Substitutions in a minibinder against YjaG

The target is the uncharacterized protein YjaG from Salmonella typhi.

Target sequence: MLQNPIHLRLERLESWQHVTFMACLCERMYPNYAMFCKQTEFGDGQIYRRILDLIWETLTVKDAKVNFDSQLEKFEEAIPAADDYDLYGVYPAIDACVALSELMHSRLSGETLEHAIEVSKTSITTVAMLEMTQAGREMTDEELKTNPAVEQEWDIQWEIFRLLADCEERDIELIKGLRADLREAGESNIGINFQQ

Starting binder sequence: MSIEELIEKFIEQRDEEIKEFHRENPEVFRAFARKVRDSGLDLFNVFLSVFLEFVEKYPGEEYGKRLFLVGRKLFYYVRRYL

This is the structural model for those sequences.
């Protein structure tokens, strides 16, 4: 159920487009992590925001440098252990952390396509896991593929892809606009709003 | 580390409810490991495939709830450490 034609289409994009795509999805997943941190008083929810802001800076500011080895090391302690919590929200929070970690690893490895595909699949996994949990029953692969929430998340990924694919060169105004639009919307891939 | 070793660590580190589930249902964990090694599926699709196979084999609301909860914990553990 995690296979989608968008993954083949991402092959046509450049590294900066892959990174921007992942940053957009991390922005959409950030409210899941932020809400979890607030509800449980786990750690400093701001580390996610700070790292994501650094990533946006590397896309929009000439000569911006980030030591992603150092950021990954700091971020490791900010990932909640699922067994420590009796709250379902821990799972979307972990998925958000997986996505940000994948993005940071892409900056170290240069394998931005592979990591963009993983972030895409992670975002969909969060939606699918919630839908099964809320239904209180198993769902087939076909039921999940045709689920309205899952289809909506794919549609949003396609919208982001189309905006990036129309660029011939790195478009800083597009990147800033995507960041602003996603923060303004404020709603996560599972419908969580977080305003702080 | 192999998927089998990772599953052993998962079980070792969990409470008695999960250890008991593993003792009663070792075939669930063997199927998960086999599909991780051999299927080529994304890990979430492995989780989904195992869940659907065993709820069909052992129909019952209580078993299905236990399987889902254990499977979800295993999925998140394996994804983090594999």
């Amino acid at each position: 159920m995690l296979q989608n034609p968008i993954h083949l289409r991402l092959e046509r994009l450049e590294s900066w487009q892959h990174v921007t795509f992942m940053a957009c999805l991390c922005e959409r997943m950030y409210p899941n992590y932020a809400m979890f941190c607030k509800q449980t008083e786990f750690g400093d929810g701001q580390i996610y925001r700070r790292i994501l802001d650094l990533i946006w800076e590397t896309l929009t500011v000439k000569d911006a440098k980030v030591n992603f080895d150092s950021q990954l090391e700091k971020f490791e302690e900010a990932i909640p252990a699922a067994d420590d919590y009796d709250l379902y929200g821990v799972y979307p929070a972990i998925d958000a952390c997986v996505a940000l970690s994948e993005l940071m690893h892409s900056r170290l490895s240069g394998e931005t396509l592979e990591h963009a595909i993983e972030v895409s699949k992670t975002s969909i996994t969060t939606v699918a896991m919630l839908e099964m949990t809320q239904a209180g029953r198993e769902m087939t692969d076909e039921e999940l593929k045709t689920n309205p929430a899952v289809e909506q998340e794919w549609d949003i990924q396609w919208e982001i892809f189309r905006l990036l694919a129309d660029c011939e060169e790195r478009d800083i105004e597009l990147i800033k606009g995507l960041r602003a639009d996603l923060r303004e919307a404020g709603e996560s891939n599972i419908g969580i709003n977080f305003q702080q | 580390m192999s998927i089998e070793e990772l599953i052993e660590k998962f079980i070792e580190q969990r409470d008695e409810e999960i250890k008991e589930f593993h003792r009663e249902n070792p075939e669930v964990f063997r199927a998960f490991a086999r599909k991780v090694r051999d299927s080529g599926l994304d890990l979430f699709n492995v989780f989904l495939s195992v869940f659907l196979e065993f709820v069909e084999k052992y129909p019952g609301e209580e078993y299905g709830k236990r399987l889902f909860l254990v499977g979800r914990k295993l999925f998140y553990y394996v994804r983090r450490y594999l």

All structures here are computed, so every effect on binding is a prediction rather than a measurement.

What does isoleucine in place of the binder's Arg72 do? The predicted effect is neutral, and the starting design stays. In helix 5, arginine lies against the target's Tyr88, Tyr91 and Met129 and hydrogen bonds to Thr133. Isoleucine keeps only Tyr91 and Met129, which suggests that nonpolar contact with these is enough here.

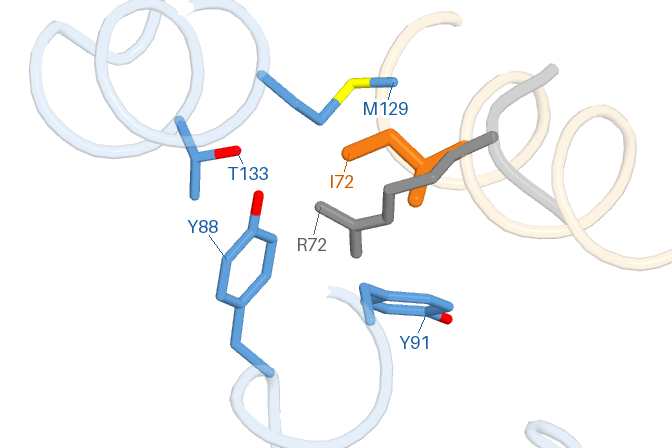
Isoleucine (orange) in place of Arg72 (gray), with the target's Tyr88, Tyr91, Met129 and Thr133 in blue. Dashes in these pictures mark polar contacts in a single prediction; the discussion ignores those that don't recur across predictions.

What about arginine in place of Leu52 and threonine in place of Val55, both in the binder's helix 4? The predicted effect is positive, making this the best design so far. Leucine touched the target's Glu138 and Met139, and valine touched Glu138. Arginine only grazes Glu138, and threonine has no lasting contact. Polar side chains may suit this acidic loop, but the contacts alone do not explain the gain.

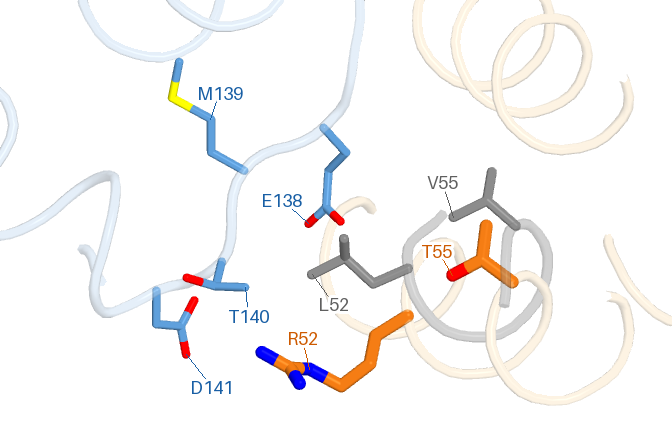
Arginine in place of Leu52 and threonine in place of Val55, with target residues Glu138 to Asp141.

How does leucine fare in place of the binder's Arg72? Its predicted effect is neutral against the best design so far, so arginine stays. Like isoleucine, leucine holds the target's Tyr91 and Met129 while giving up Tyr88 and Thr133, again suggesting that the hydrogen bond is dispensable.

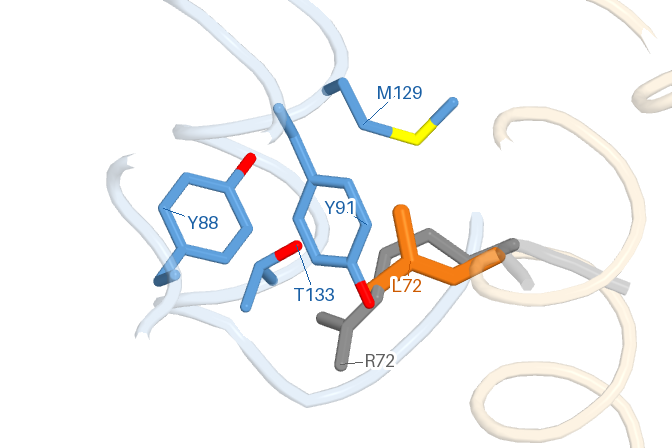
Leucine in place of Arg72, with the target's Tyr88, Tyr91, Met129 and Thr133.

What if the binder has glutamine in place of Phe51 and lysine in place of Arg80? The predicted effect is strongly negative. Phenylalanine rested on the target's Glu138, while arginine, in helix 5, formed a salt bridge with Glu76 and touched Ile79. The variant cannot be placed reliably on the target, so its contacts are unknown, and neither substitution can be blamed alone.

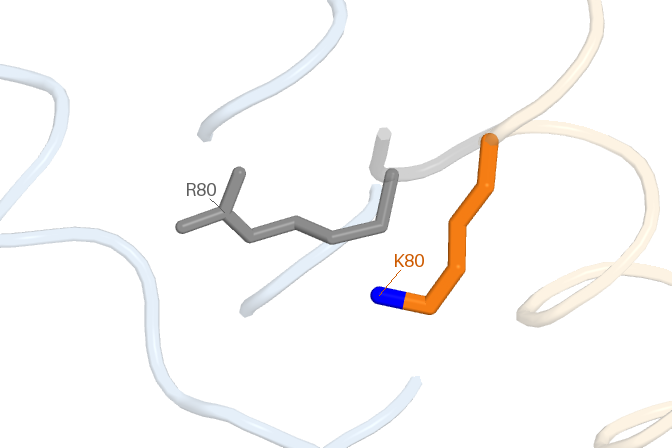
Lysine in place of Arg80, with the old binder laid onto the new pose and no target residue near enough to draw.

What happens with arginine in place of Gln13, in the binder's helix 1? This has a positive predicted effect and is carried forward. Glutamine had no regular partner, whereas arginine forms a salt bridge with the target's Asp83. The binder's Arg52 also gains salt bridges to the target's Glu138 and Asp141, so better charge pairing is a plausible reason.

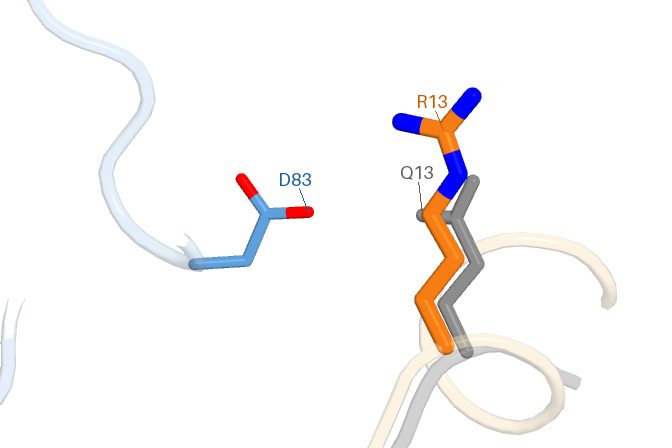
Arginine in place of Gln13, with the target's Asp83.

How does histidine in place of the binder's Arg79 compare? The predicted effect is probably negative, and arginine is retained. Both residues touch the target's Val98 from helix 5, but the salt bridge to Asp95 becomes a hydrogen bond. Histidine is shorter and mostly uncharged at neutral pH, so it may be a poorer partner for aspartate.

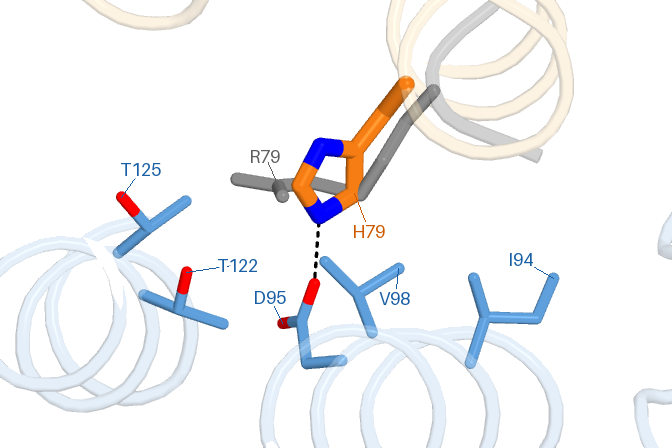
Histidine in place of Arg79, with target residues including Ile94, Asp95 and Val98.

What follows from glutamate in place of the binder's Tyr76? The predicted effect is negative, and large. From helix 5, tyrosine lay against the target's Tyr91, Ile94, Asp95 and Met129 and hydrogen bonded to Asp95. No dependable arrangement emerges for the variant. Glutamate presumably fails both by removing the ring and by bringing a negative charge toward Asp95.

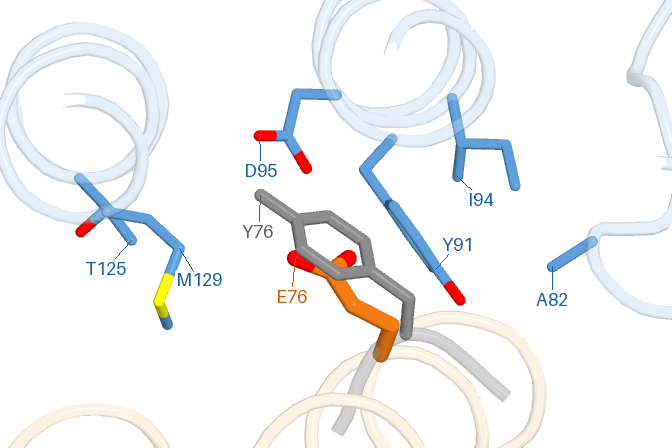
Glutamate in place of Tyr76, with target residues including Tyr91, Ile94, Asp95 and Met129.

How does the binder respond to arginine in place of Phe44 and asparagine in place of Arg79? Together they have a strongly negative predicted effect. Phe44, in helix 4, sat among the target's Met1, Leu2, Thr125, Ala128, Met129 and Met132, and Arg79 paired with its Asp95. The new complex is too uncertain to read. A charge in that largely nonpolar patch and the loss of the salt bridge could each contribute.

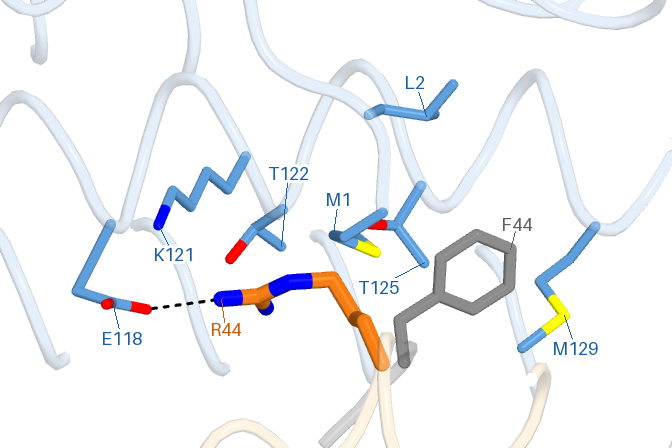
Arginine in place of Phe44, with target residues including Met1, Leu2, Thr125 and Met129.

What do glutamine in place of Arg52 and lysine in place of Arg80 do to the binder? The predicted effect is strongly negative. Glutamine loses all stable contact, including salt bridges to the target's Glu138 and Asp141. Lysine keeps a hydrogen bond to the target's Ile79 backbone and touches Ala81, but loses the Glu76 salt bridge and the bond to Pro80. The losses at either position could be responsible.

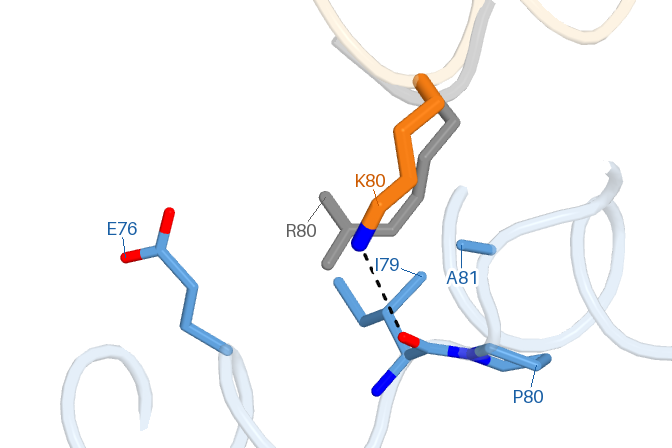
Lysine in place of Arg80, with the target's Glu76, Ile79, Pro80 and Ala81.

And asparagine in place of both Arg52 and Arg80 of the binder? The predicted effect is probably negative, so both arginines stay. Asn52 only brushes the target's loop from Glu138 to Asp141. Asn80 touches the target's Ala81 and hydrogen bonds to the backbone of Pro80 and Ala82, which may partly offset the missing salt bridges.

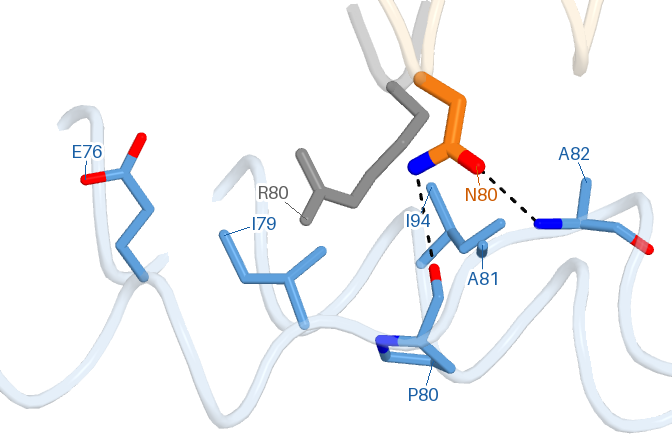
Asparagine in place of Arg80, with target residues including Glu76, Pro80, Ala81 and Ala82.

What comes of threonine in place of Phe44 and lysine in place of Phe51 in the binder? A large negative effect is predicted. The rings met the target's patch around Met129 and its Glu138, respectively, and the variant has no trustworthy placement. Threonine may be too small to cover that patch, though its effect cannot be separated from lysine's.

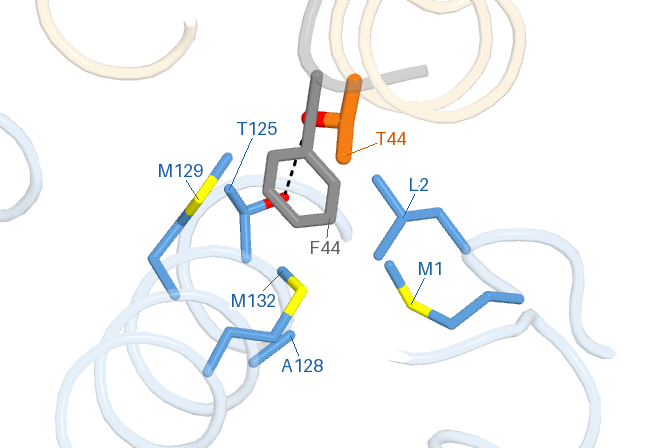
Threonine in place of Phe44, with the target's Met1, Leu2, Thr125, Ala128, Met129 and Met132.

What if the binder carries leucine in place of Phe51 and phenylalanine in place of Tyr77? The predicted effect is positive, and both join the best design so far. Leucine keeps the contact with the target's Glu138, and phenylalanine, in helix 5, keeps that with Asp83. The binder's Phe68 newly reaches the target's Gly136 and Arg137, so the fit may have shifted, but neither substitution can take the credit alone.

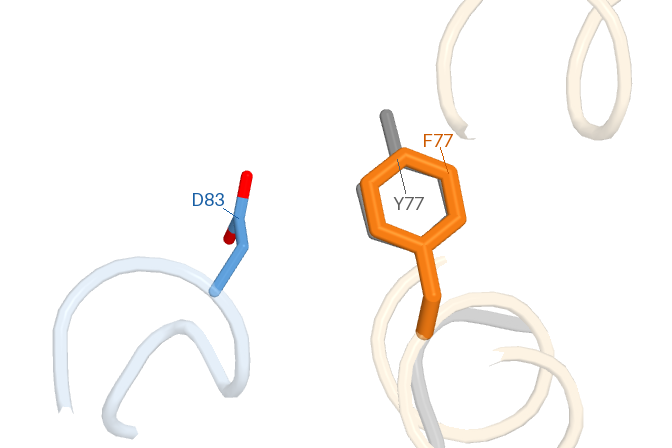
Phenylalanine in place of Tyr77, with the target's Asp83.

How about phenylalanine in place of Tyr63 and tyrosine in place of Arg80, in the binder's helix 5? The predicted effect is neutral, and neither is kept. Position 63 has no consistent target contact either way. Tyr80 trades arginine's salt bridge and backbone hydrogen bonds for packing against the target's Ile79, Pro80 and Ala81, so a ring may compensate for those polar links.

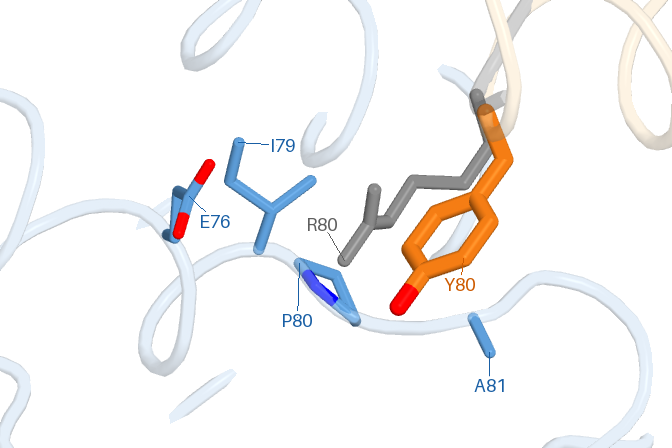
Tyrosine in place of Arg80, with the target's Glu76, Ile79, Pro80 and Ala81.

What results from arginine in place of Leu51 and alanine in place of Lys73 in the binder? The pair has a strongly negative predicted effect. Leucine rested on the target's Glu138, and lysine, in helix 5, scarcely reached its Tyr91. The variant's position on the target is uncertain, and the old contacts do not explain so large a loss.

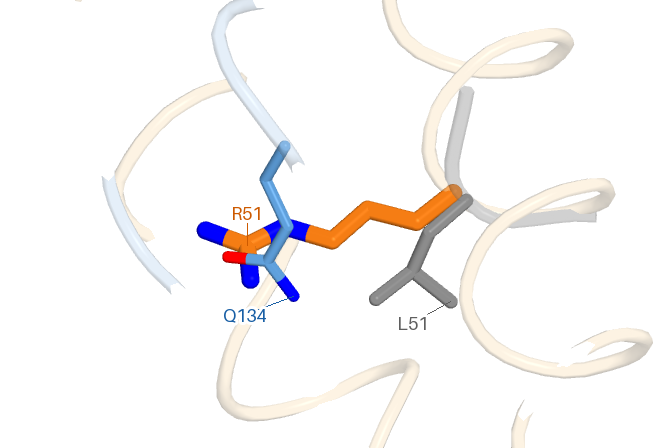
Arginine in place of Leu51, with the old binder laid onto the new pose and the target's Gln134 drawn.

Where does phenylalanine in place of both Leu51 and Tyr76 leave the binder? The predicted effect is negative. Phe51 touches the target's Met132 as well as Glu138. Phe76 keeps tyrosine's packing partners but lacks the hydroxyl that bonded to the target's Asp95. That lost bond, the return of a ring at position 51, or both may account for the decline.

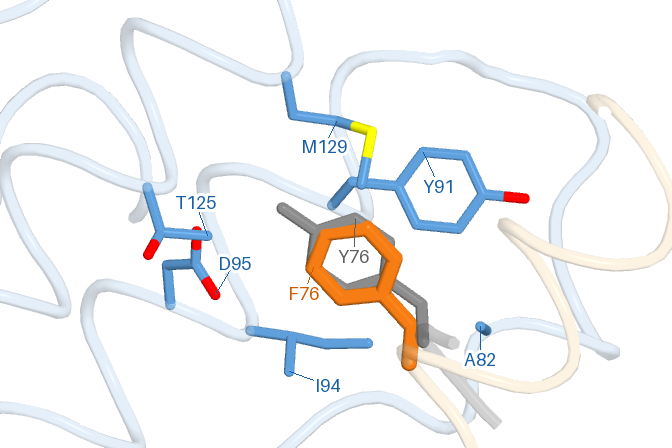
Phenylalanine in place of Tyr76, with target residues including Tyr91, Ile94, Asp95 and Met129.

What about glutamate in place of Asn45 and tyrosine in place of Phe75 in the binder? Their predicted effect is neutral, and neither is adopted. In helix 4, asparagine hardly met the target's Met1 and Leu2. Glutamate hydrogen bonds to their backbone but sits near the target's Asp141, where repulsion may cancel the benefit. Either ring at position 75, in helix 5, covers the target's Thr125 and Met129.

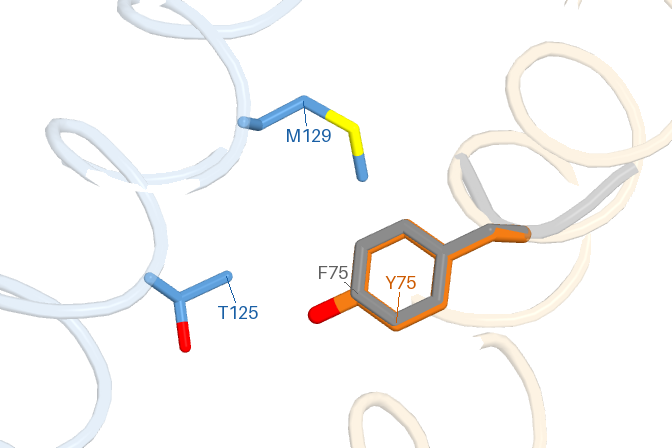
Tyrosine in place of Phe75, with the target's Thr125 and Met129.

How does the binder fare with methionine in place of Asn45 and arginine in place of Phe68? The predicted effect is neutral, leaving the best design so far unchanged. Methionine replaces asparagine's faint contacts with packing against the target's Leu2 and Asp141. Arginine, in helix 5, gives up the target's Met132 and Thr133, keeps Arg137 and hydrogen bonds to the Gly136 backbone. These gains and losses may balance.

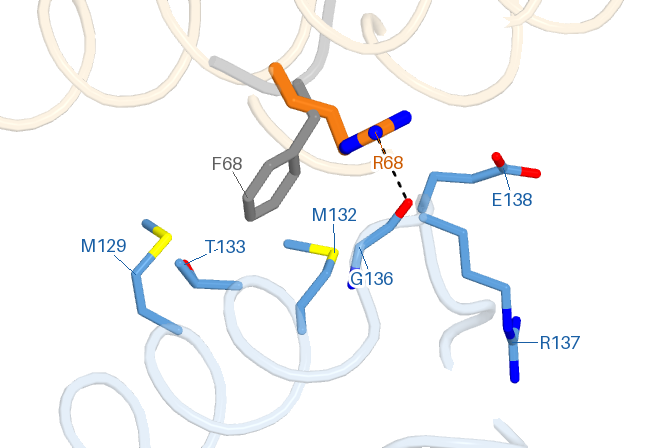
Arginine in place of Phe68, with target residues including Met132, Thr133, Gly136 and Arg137.

The best design overall has arginine in place of Gln13, leucine in place of Phe51, arginine in place of Leu52, threonine in place of Val55 and phenylalanine in place of Tyr77. Against the start, their combined predicted effect is strongly positive.

Final binder sequence: MSIEELIEKFIERRDEEIKEFHRENPEVFRAFARKVRDSGLDLFNVFLSVLREFTEKYPGEEYGKRLFLVGRKLFYFVRRYL

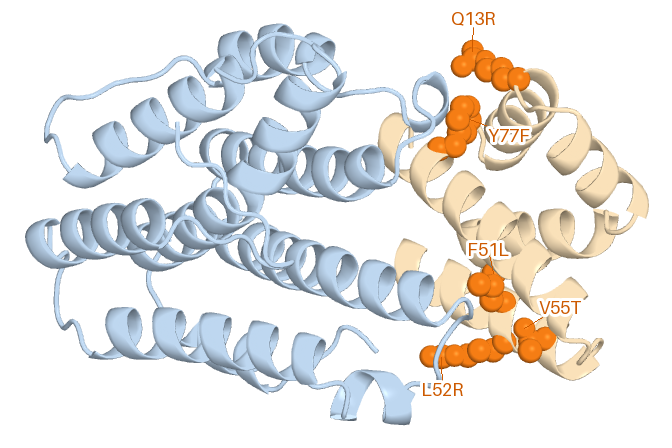
The whole final complex, with the target pale blue, the binder pale orange and side chains that differ from the start as orange spheres.

The predictions favor a binder whose helices 4 and 5 cover the target's Met129 and Met132 with nonpolar side chains, here Phe44, Phe47, Leu48, Phe68 and Phe75. They also favor tyrosine at binder position 76, where it both packs and hydrogen bonds to the target's Asp95. Leu51 and Phe77 are favored as a pair in the binder, as are Arg52 and Thr55.

Around this center, the predictions favor binder arginines near the target's acidic residues: Arg52 by Asp141, Arg79 by Asp95, Arg80 by Glu76 and Arg13 by Asp83, although in the final model the salt bridge to Asp83 comes from the binder's Arg14. Binder position 72 accepts leucine or isoleucine, and positions 45, 63, 68, 75 and 80 each tolerate some change within a pair of substitutions.

The clearest thing to avoid in the binder is glutamate at position 76, and probably histidine at 79. The predictions also disfavor arginine or threonine at 44, polar or charged residues at 51, glutamine at 52 and lysine at 80, though each of these appears only alongside another substitution.